A binder at this site had to cover exposed hydrophobic side chains, including a tyrosine, a valine and a phenylalanine, while accommodating the polar and charged groups around them. The target was an NTF2 fold immunity protein domain-containing protein from Pseudomonadota. All structures and outcomes here were model predictions, not experimental results.

Target sequence: MIGNTGYVMRESRGSPFSQIRFKMEGCSMMTDEIATATSAFSHFSSKMKRWNEHFYPLMVQDAEEAAGHAIAELGPIFESHVWPDAVRSVERLNSPSAGLPSDYDPENDVIEEANLQSSTCVLLVQSNTGFKDKFRYTLKKRGGEWKLFRRDLFLDDTGKWRSHHI

Starting binder, 90 residues: MSEKERILELMDEFREKIKKLEKEKGISIVRARIVTLQPGERGAKTIKIKLEEKSEEVEEEVEEIFEELVRDLSEVEGEDVSKKYSLLIL

The predicted pose of the binder on its target:
Amino acid sequence: MIGNTGYVMRESRGSPFSQIRFKMEGCSMMTDEIATATSAFSHFSSKMKRWNEHFYPLMVQDAEEAAGHAIAELGPIFESHVWPDAVRSVERLNSPSAGLPSDYDPENDVIEEANLQSSTCVLLVQSNTGFKDKFRYTLKKRGGEWKLFRRDLFLDDTGKWRSHHI
Amino acid sequence: MSEKERILELMDEFREKIKKLEKEKGISIVRARIVTLQPGERGAKTIKIKLEEKSEEVEEEVEEIFEELVRDLSEVEGEDVSKKYSLLIL
């Protein structure tokens, strides 16, 4: 099976028109898992936005003074929402970065697609602030929990995905 | 106004100057990212600017605004802080 297989999920649920255009067989069971994975991503994104809003001004004022606290508060967020073997997760834990605008923004980010296969869920997320990048997040389910495993950045100039730190 | 408050104010003023330049030239406003110091690296703070179109003129204007920021920050902090800040234009 090739091509455009997968479920499409957006912030608003599908209209009657959207359902006519997409196959919905098995969607209640797959939609439940997609909704759970999406919720886990959204919780992570919300905590990261709050962390960023707290630490950005502190780091601007005195990054060295703020760094220890920023690391200390970031650790529990990653422990709760990111697998310890996630791709390029250690970079942010060892050298936290906060920016303006936030790189996680659940109020403005749009999940444009969600594709579930077995215990892996891939989310295509359009950022609508800052660089307005397109991201691809891979979440994995282990022991009943969905956590982040990797983030990829879409490169407009090449049309390819590149690994990006979480 | 304290030193820390003044530093934050200067960063906000920089962002407003970049927003004004965007309106005048059509560049996209990009986020400013603050990165904590890493061993062996210069610039604890990296400012990233993304341009939708290549323009040497706009790059030079952004660089001038950044240099002004560094001069103002150096006056506030009482020393040359150019090594603490990096500008990356994408």

The binder's first helix lay against target Pro57, Val60 and Gln61, while its strands reached target Tyr56, Met59, Ser95 and Phe131. Each trial changed binder residues in the reference, meaning the best design so far, and was compared with it.

Trial 1, Ile34→Leu/Leu90→Pro, was predicted to bind much worse. In the first strand, Leu34 kept target Tyr56 and added Val60, but the loop proline lost Leu90's contact with target Phe131. That loss or proline's backbone constraints may have been responsible.

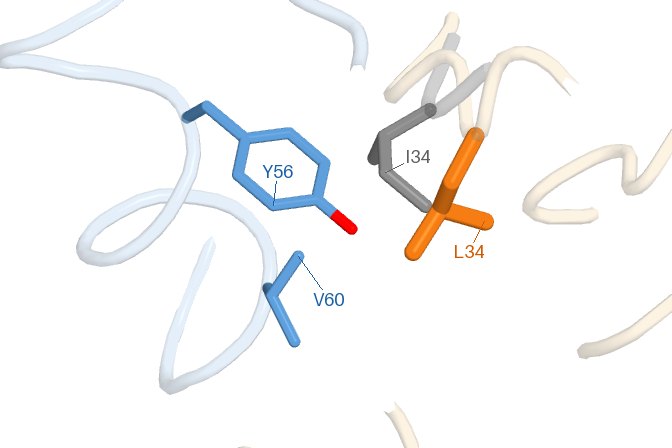
Ile34→Leu by target Tyr56 and Val60, with the old binder laid onto the new pose (old side chain gray, new orange, target blue). Here and below, any dashes link polar atoms that lie close in one sampled model; the text goes by what most predictions agree on, which may be fewer bonds.

Trial 2, Arg15→Val/Val30→Ile/Thr36→Trp/Lys50→Tyr, gave a large predicted loss. Arg15, Thr36 and Lys50 had touched target Leu100, Met59 and Phe131, respectively. The variant could not be placed reliably, so its contacts offered no explanation.

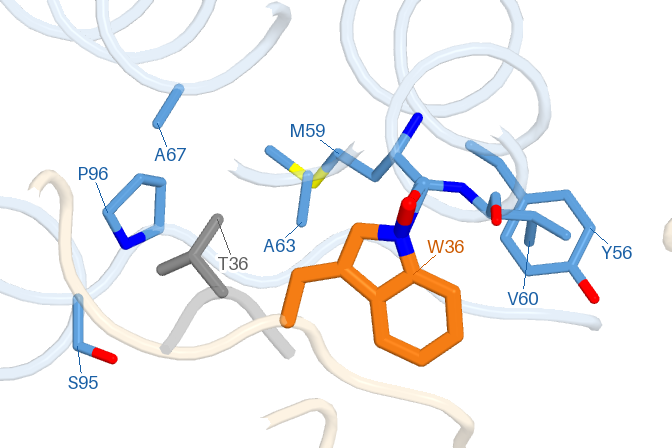
Thr36→Trp near target Tyr56, Met59, Val60 and Pro96.

Trial 3, Leu8→Ile/Met11→Trp/Thr36→Lys/Lys45→Ile, was predicted to be very damaging. Binder Leu8, Met11 and Lys45 had all rested on target Val60, with Lys45 also hydrogen bonding to its backbone. Isoleucine's side chain cannot make that bond, but the pose was too uncertain to assign blame.

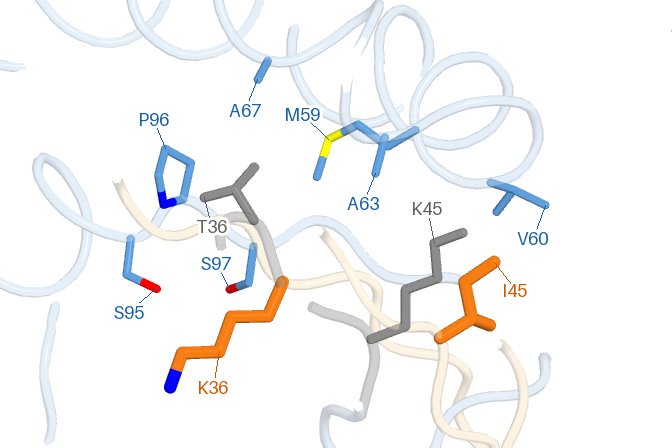
Thr36→Lys/Lys45→Ile near target Met59, Val60 and Pro96.

In trial 4, Ile7→Lys/Val30→Leu/Ile34→Val/Gln38→Lys, predicted binding improved. Helix position 7 traded packing on target Val60 for packing on Gln61 and a hydrogen bond to its backbone, which binder Lys4 stopped making. The longer Leu30 settled against target Phe131, which Val30 had only grazed. Val34 touched target Tyr56 and Val60, while Lys38 lost the hydrogen bond to target Ser95 but lay against it and Asn94. No change could be credited alone, and all four entered the reference.

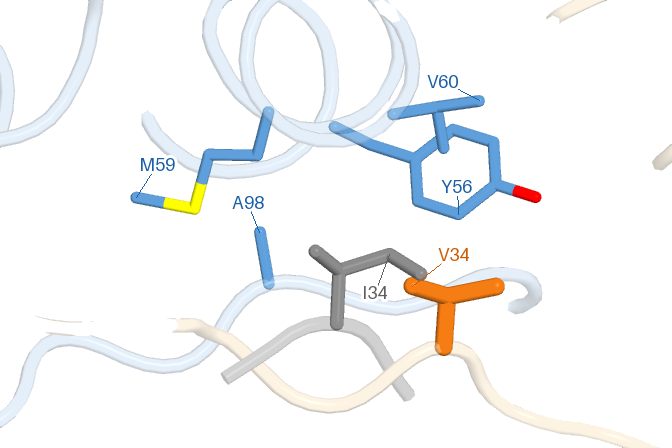
Ile34→Val beside target Tyr56, Met59, Val60 and Ala98.

Trial 5, Lys7→Leu/Leu8→Tyr/Arg15→Lys/Leu30→Phe, sharply reduced predicted binding. Phe30 still met target Phe131, but all three changed helix positions lost steady contact, and binder Lys4 lost its salt bridge to target Glu65. New contacts along the first strand apparently could not compensate for the loosened helix.

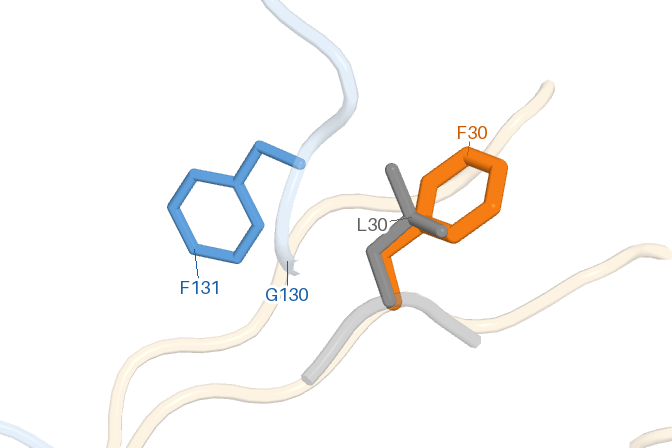
Leu30→Phe beside target Gly130 and Phe131.

Trial 6, Arg33→Tyr/Lys38→Leu, was predicted to be advantageous. In the reference, Arg33 had sat near the like charge of target Arg92. Tyr33 instead packed against target Tyr56 and Leu100 and formed a backbone hydrogen bond with Leu100. Binder Val35 gained contacts with target Tyr56 and Val60, while Leu38 let go of target Asn94 and Ser95. Replacing repulsion with aromatic packing was a plausible cause, though it was not isolated. Both changes were carried into the new reference.

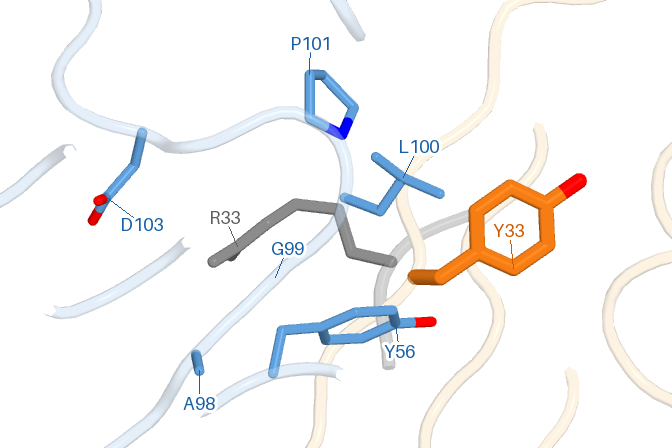
Arg33→Tyr near target Tyr56, Leu100 and Asp103.

Trial 7, Lys4→Tyr/Tyr33→Thr/Val35→His/Lys50→Arg, was predicted to bind far worse. No dependable pose emerged. The changes removed the charge facing target Glu65, took away the ring on Leu100 and put a polar group where valine had met target Tyr56, Met59 and Val60. Any of these could have mattered.

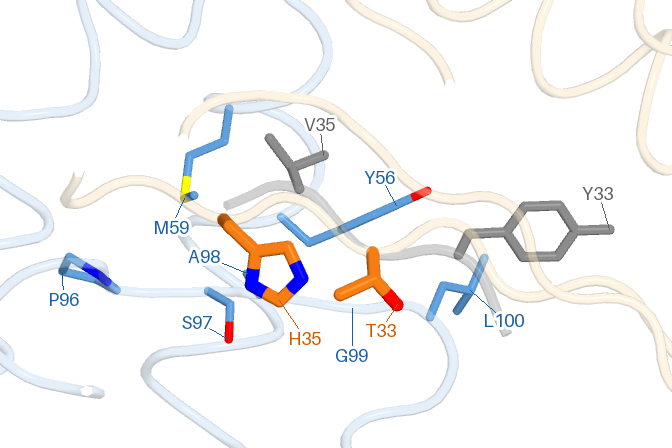
Val35→His/Tyr33→Thr, laid onto the earlier design's pose, near target Tyr56, Met59 and Leu100.

Trial 8, Val35→Leu/Leu37→Asp, brought a predicted loss. Leu35 preserved valine's contacts, including the backbone hydrogen bond to target Ala98. Leu37 had nestled among target Met59, Ala63, Ala67 and Pro96 and paired with the Pro96 backbone, whereas Asp37 only brushed the last two. A carboxylate probably suited this nonpolar hollow poorly.

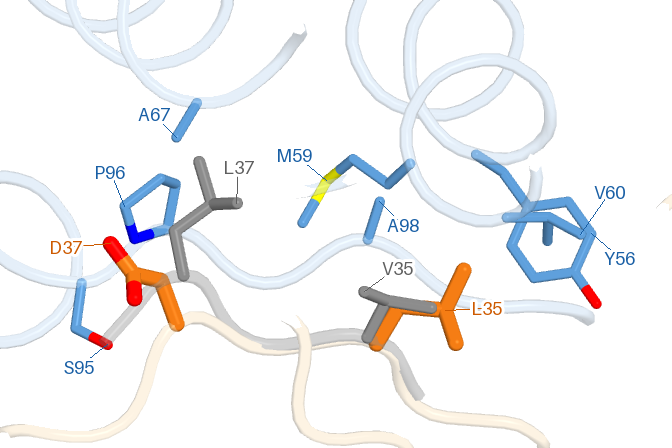
Val35→Leu/Leu37→Asp near target Tyr56, Met59, Ala67 and Pro96.

With trial 9, Ala32→Gly/Leu37→Gln/Glu41→His/Lys50→Leu, predicted binding fell steeply. The pose shifted, and Gln37 hydrogen bonded to the backbone of target Glu64 but left Met59. Gly32 largely lost target Phe131 and His41 lost Ala67, although Leu50 stayed on Phe131. The new polar bond seemed a poor trade for the lost packing.

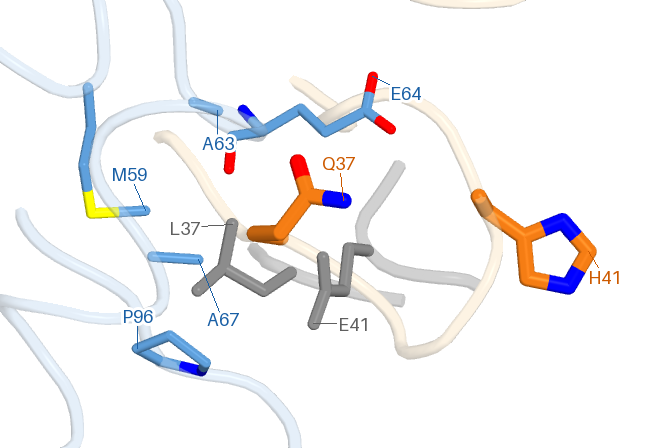
Leu37→Gln/Glu41→His near target Met59, Glu64 and Ala67, with the old binder laid onto the new pose.

Trial 10, Lys4→Arg/Leu8→Arg/Met11→Ile/Pro39→Lys, was predicted to bind worse. Arg4 kept its charge yet lost the salt bridge to target Glu65, and Arg8 abandoned leucine's patch on target Pro57, Val60 and Gln61. Binder Lys7 and Arg15 also lost their contacts, suggesting a poorly seated helix. Positions 11 and 39 had little contact before and no steady contact afterward.

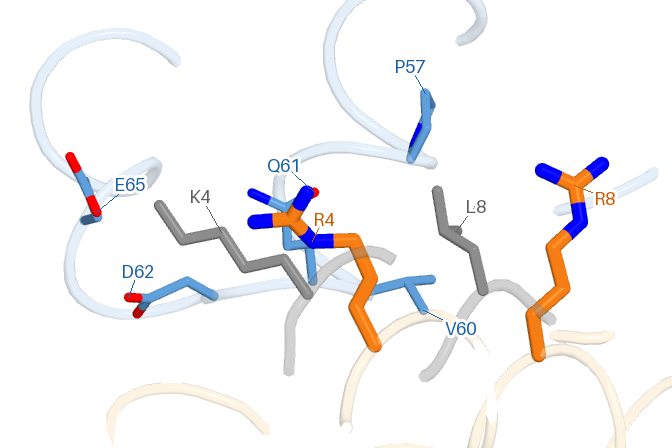
Lys4→Arg/Leu8→Arg near target Pro57, Val60, Gln61 and Glu65.

Trial 11, Ala32→Leu/Val34→Ala/Thr36→Val/Leu37→Ser, was predicted to be strongly damaging. Ser37 retained its packing and backbone bond with target Pro96 but lost Met59, Ala63 and Ala67, suggesting that backbone pairing could not replace side-chain bulk. Val36 lost target Ser95, Leu32 still touched Phe131, and position 34 remained marginal.

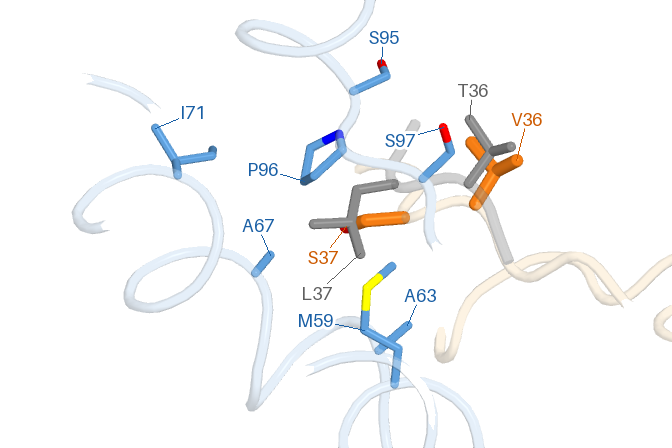
Leu37→Ser/Thr36→Val near target Met59, Ala67, Pro96 and Ser97.

Trial 12, Val34→Ile/Lys50→Asp, produced a large predicted loss. Restoring isoleucine gave position 34 a contact with target Tyr56 and a backbone bond to Ala98, but binder Val35 lost Tyr56 and Tyr33 lost its packing on Leu100. The short, acidic Asp50 no longer reached target Phe131, nor did binder Leu30. Either change might have unsettled the strands.

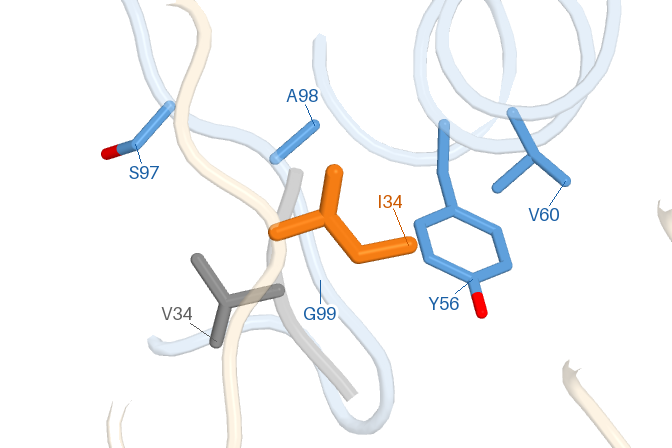
Val34→Ile near target Tyr56, Val60 and Ala98.

For trial 13, Leu8→Asn/Ala32→Met/Ile49→Trp/Lys50→Leu, predicted binding was greatly reduced. The changes made the helix's contact with target Val60 polar and altered three positions near target Phe131. With no trustworthy pose, the cause remained open.

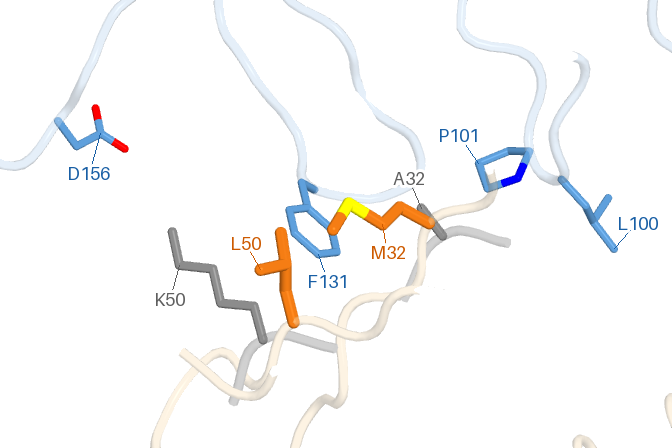
Ala32→Met/Lys50→Leu, laid onto the earlier design's pose, near target Leu100, Phe131 and Asp156.

Trial 14, Leu8→Ala/Val35→Tyr, was predicted to bind much worse. Tyr35 kept valine's partners and added target Ala63, and binder Lys50 gained a salt bridge to target Asp156. However, Ala8 lost steady contact, Lys7 left target Gln61 and Lys4 lost its bridge to Glu65. The smaller side chain may have failed to anchor the helix, or the tyrosine may have crowded it away.

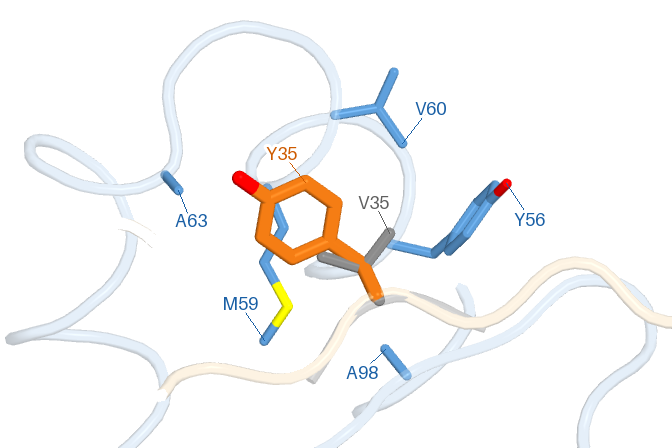
Leu8→Ala's partner change, Val35→Tyr, beside target Tyr56, Met59, Val60 and Ala63.

Trial 15, Lys4→Glu/Tyr33→Phe, reduced predicted binding. Glu4 still touched target Gln61 but could not form a salt bridge with the likewise acidic Glu65. Phe33 kept target Tyr56 and the backbone bond to Leu100, yet stopped packing on Leu100. Charge reversal and the missing hydroxyl were both possible causes.

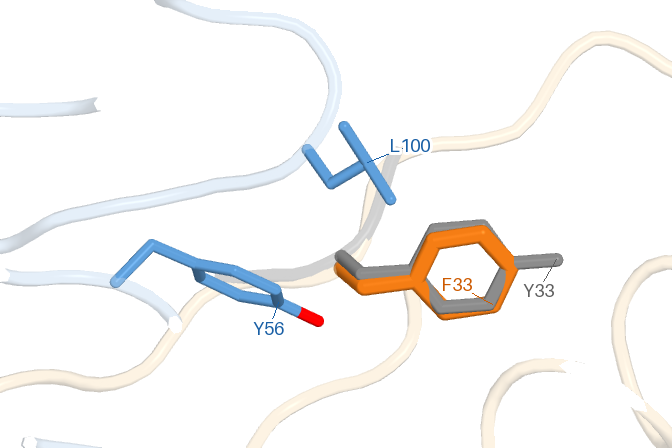
Tyr33→Phe beside target Tyr56 and Leu100.

The best design overall came from trial 6 and carried Ile7→Lys/Val30→Leu/Arg33→Tyr/Ile34→Val/Gln38→Leu relative to the start. It was predicted to bind far better than the starting binder, with a confidently modelled interface.

Final binder: MSEKERKLELMDEFREKIKKLEKEKGISILRAYVVTLLPGERGAKTIKIKLEEKSEEVEEEVEEIFEELVRDLSEVEGEDVSKKYSLLIL

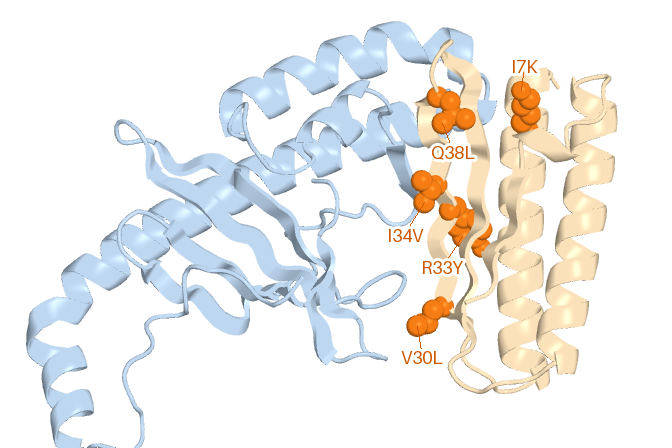
The final complex, with the target pale blue, the binder pale orange and side chains that differ from the start as orange spheres.

Since changes always came in groups, the preferences at single positions were inferences. On the binder's first strand, the predictions favored Tyr33 against target Tyr56 and Leu100, a compact hydrophobe at 35 against Tyr56, Met59 and Val60, and leucine at 37 among Met59, Ala63, Ala67 and Pro96. These three positions also paired with the target backbone at Leu100, Ala98 and Pro96.

On the helix, they favored Leu8 over target Pro57 and Val60, with Lys4 reaching Glu65 and Lys7 bonding to the Gln61 backbone. Around target Phe131, they favored keeping the aliphatic surface of binder Leu30, Ala32, Lys48, Lys50 and Leu90. The choices to avoid, according to the predictions, were replacing Leu8, putting a polar residue at 37, placing acids at 4 or 50, and leaving a positive charge at 33 near target Arg92.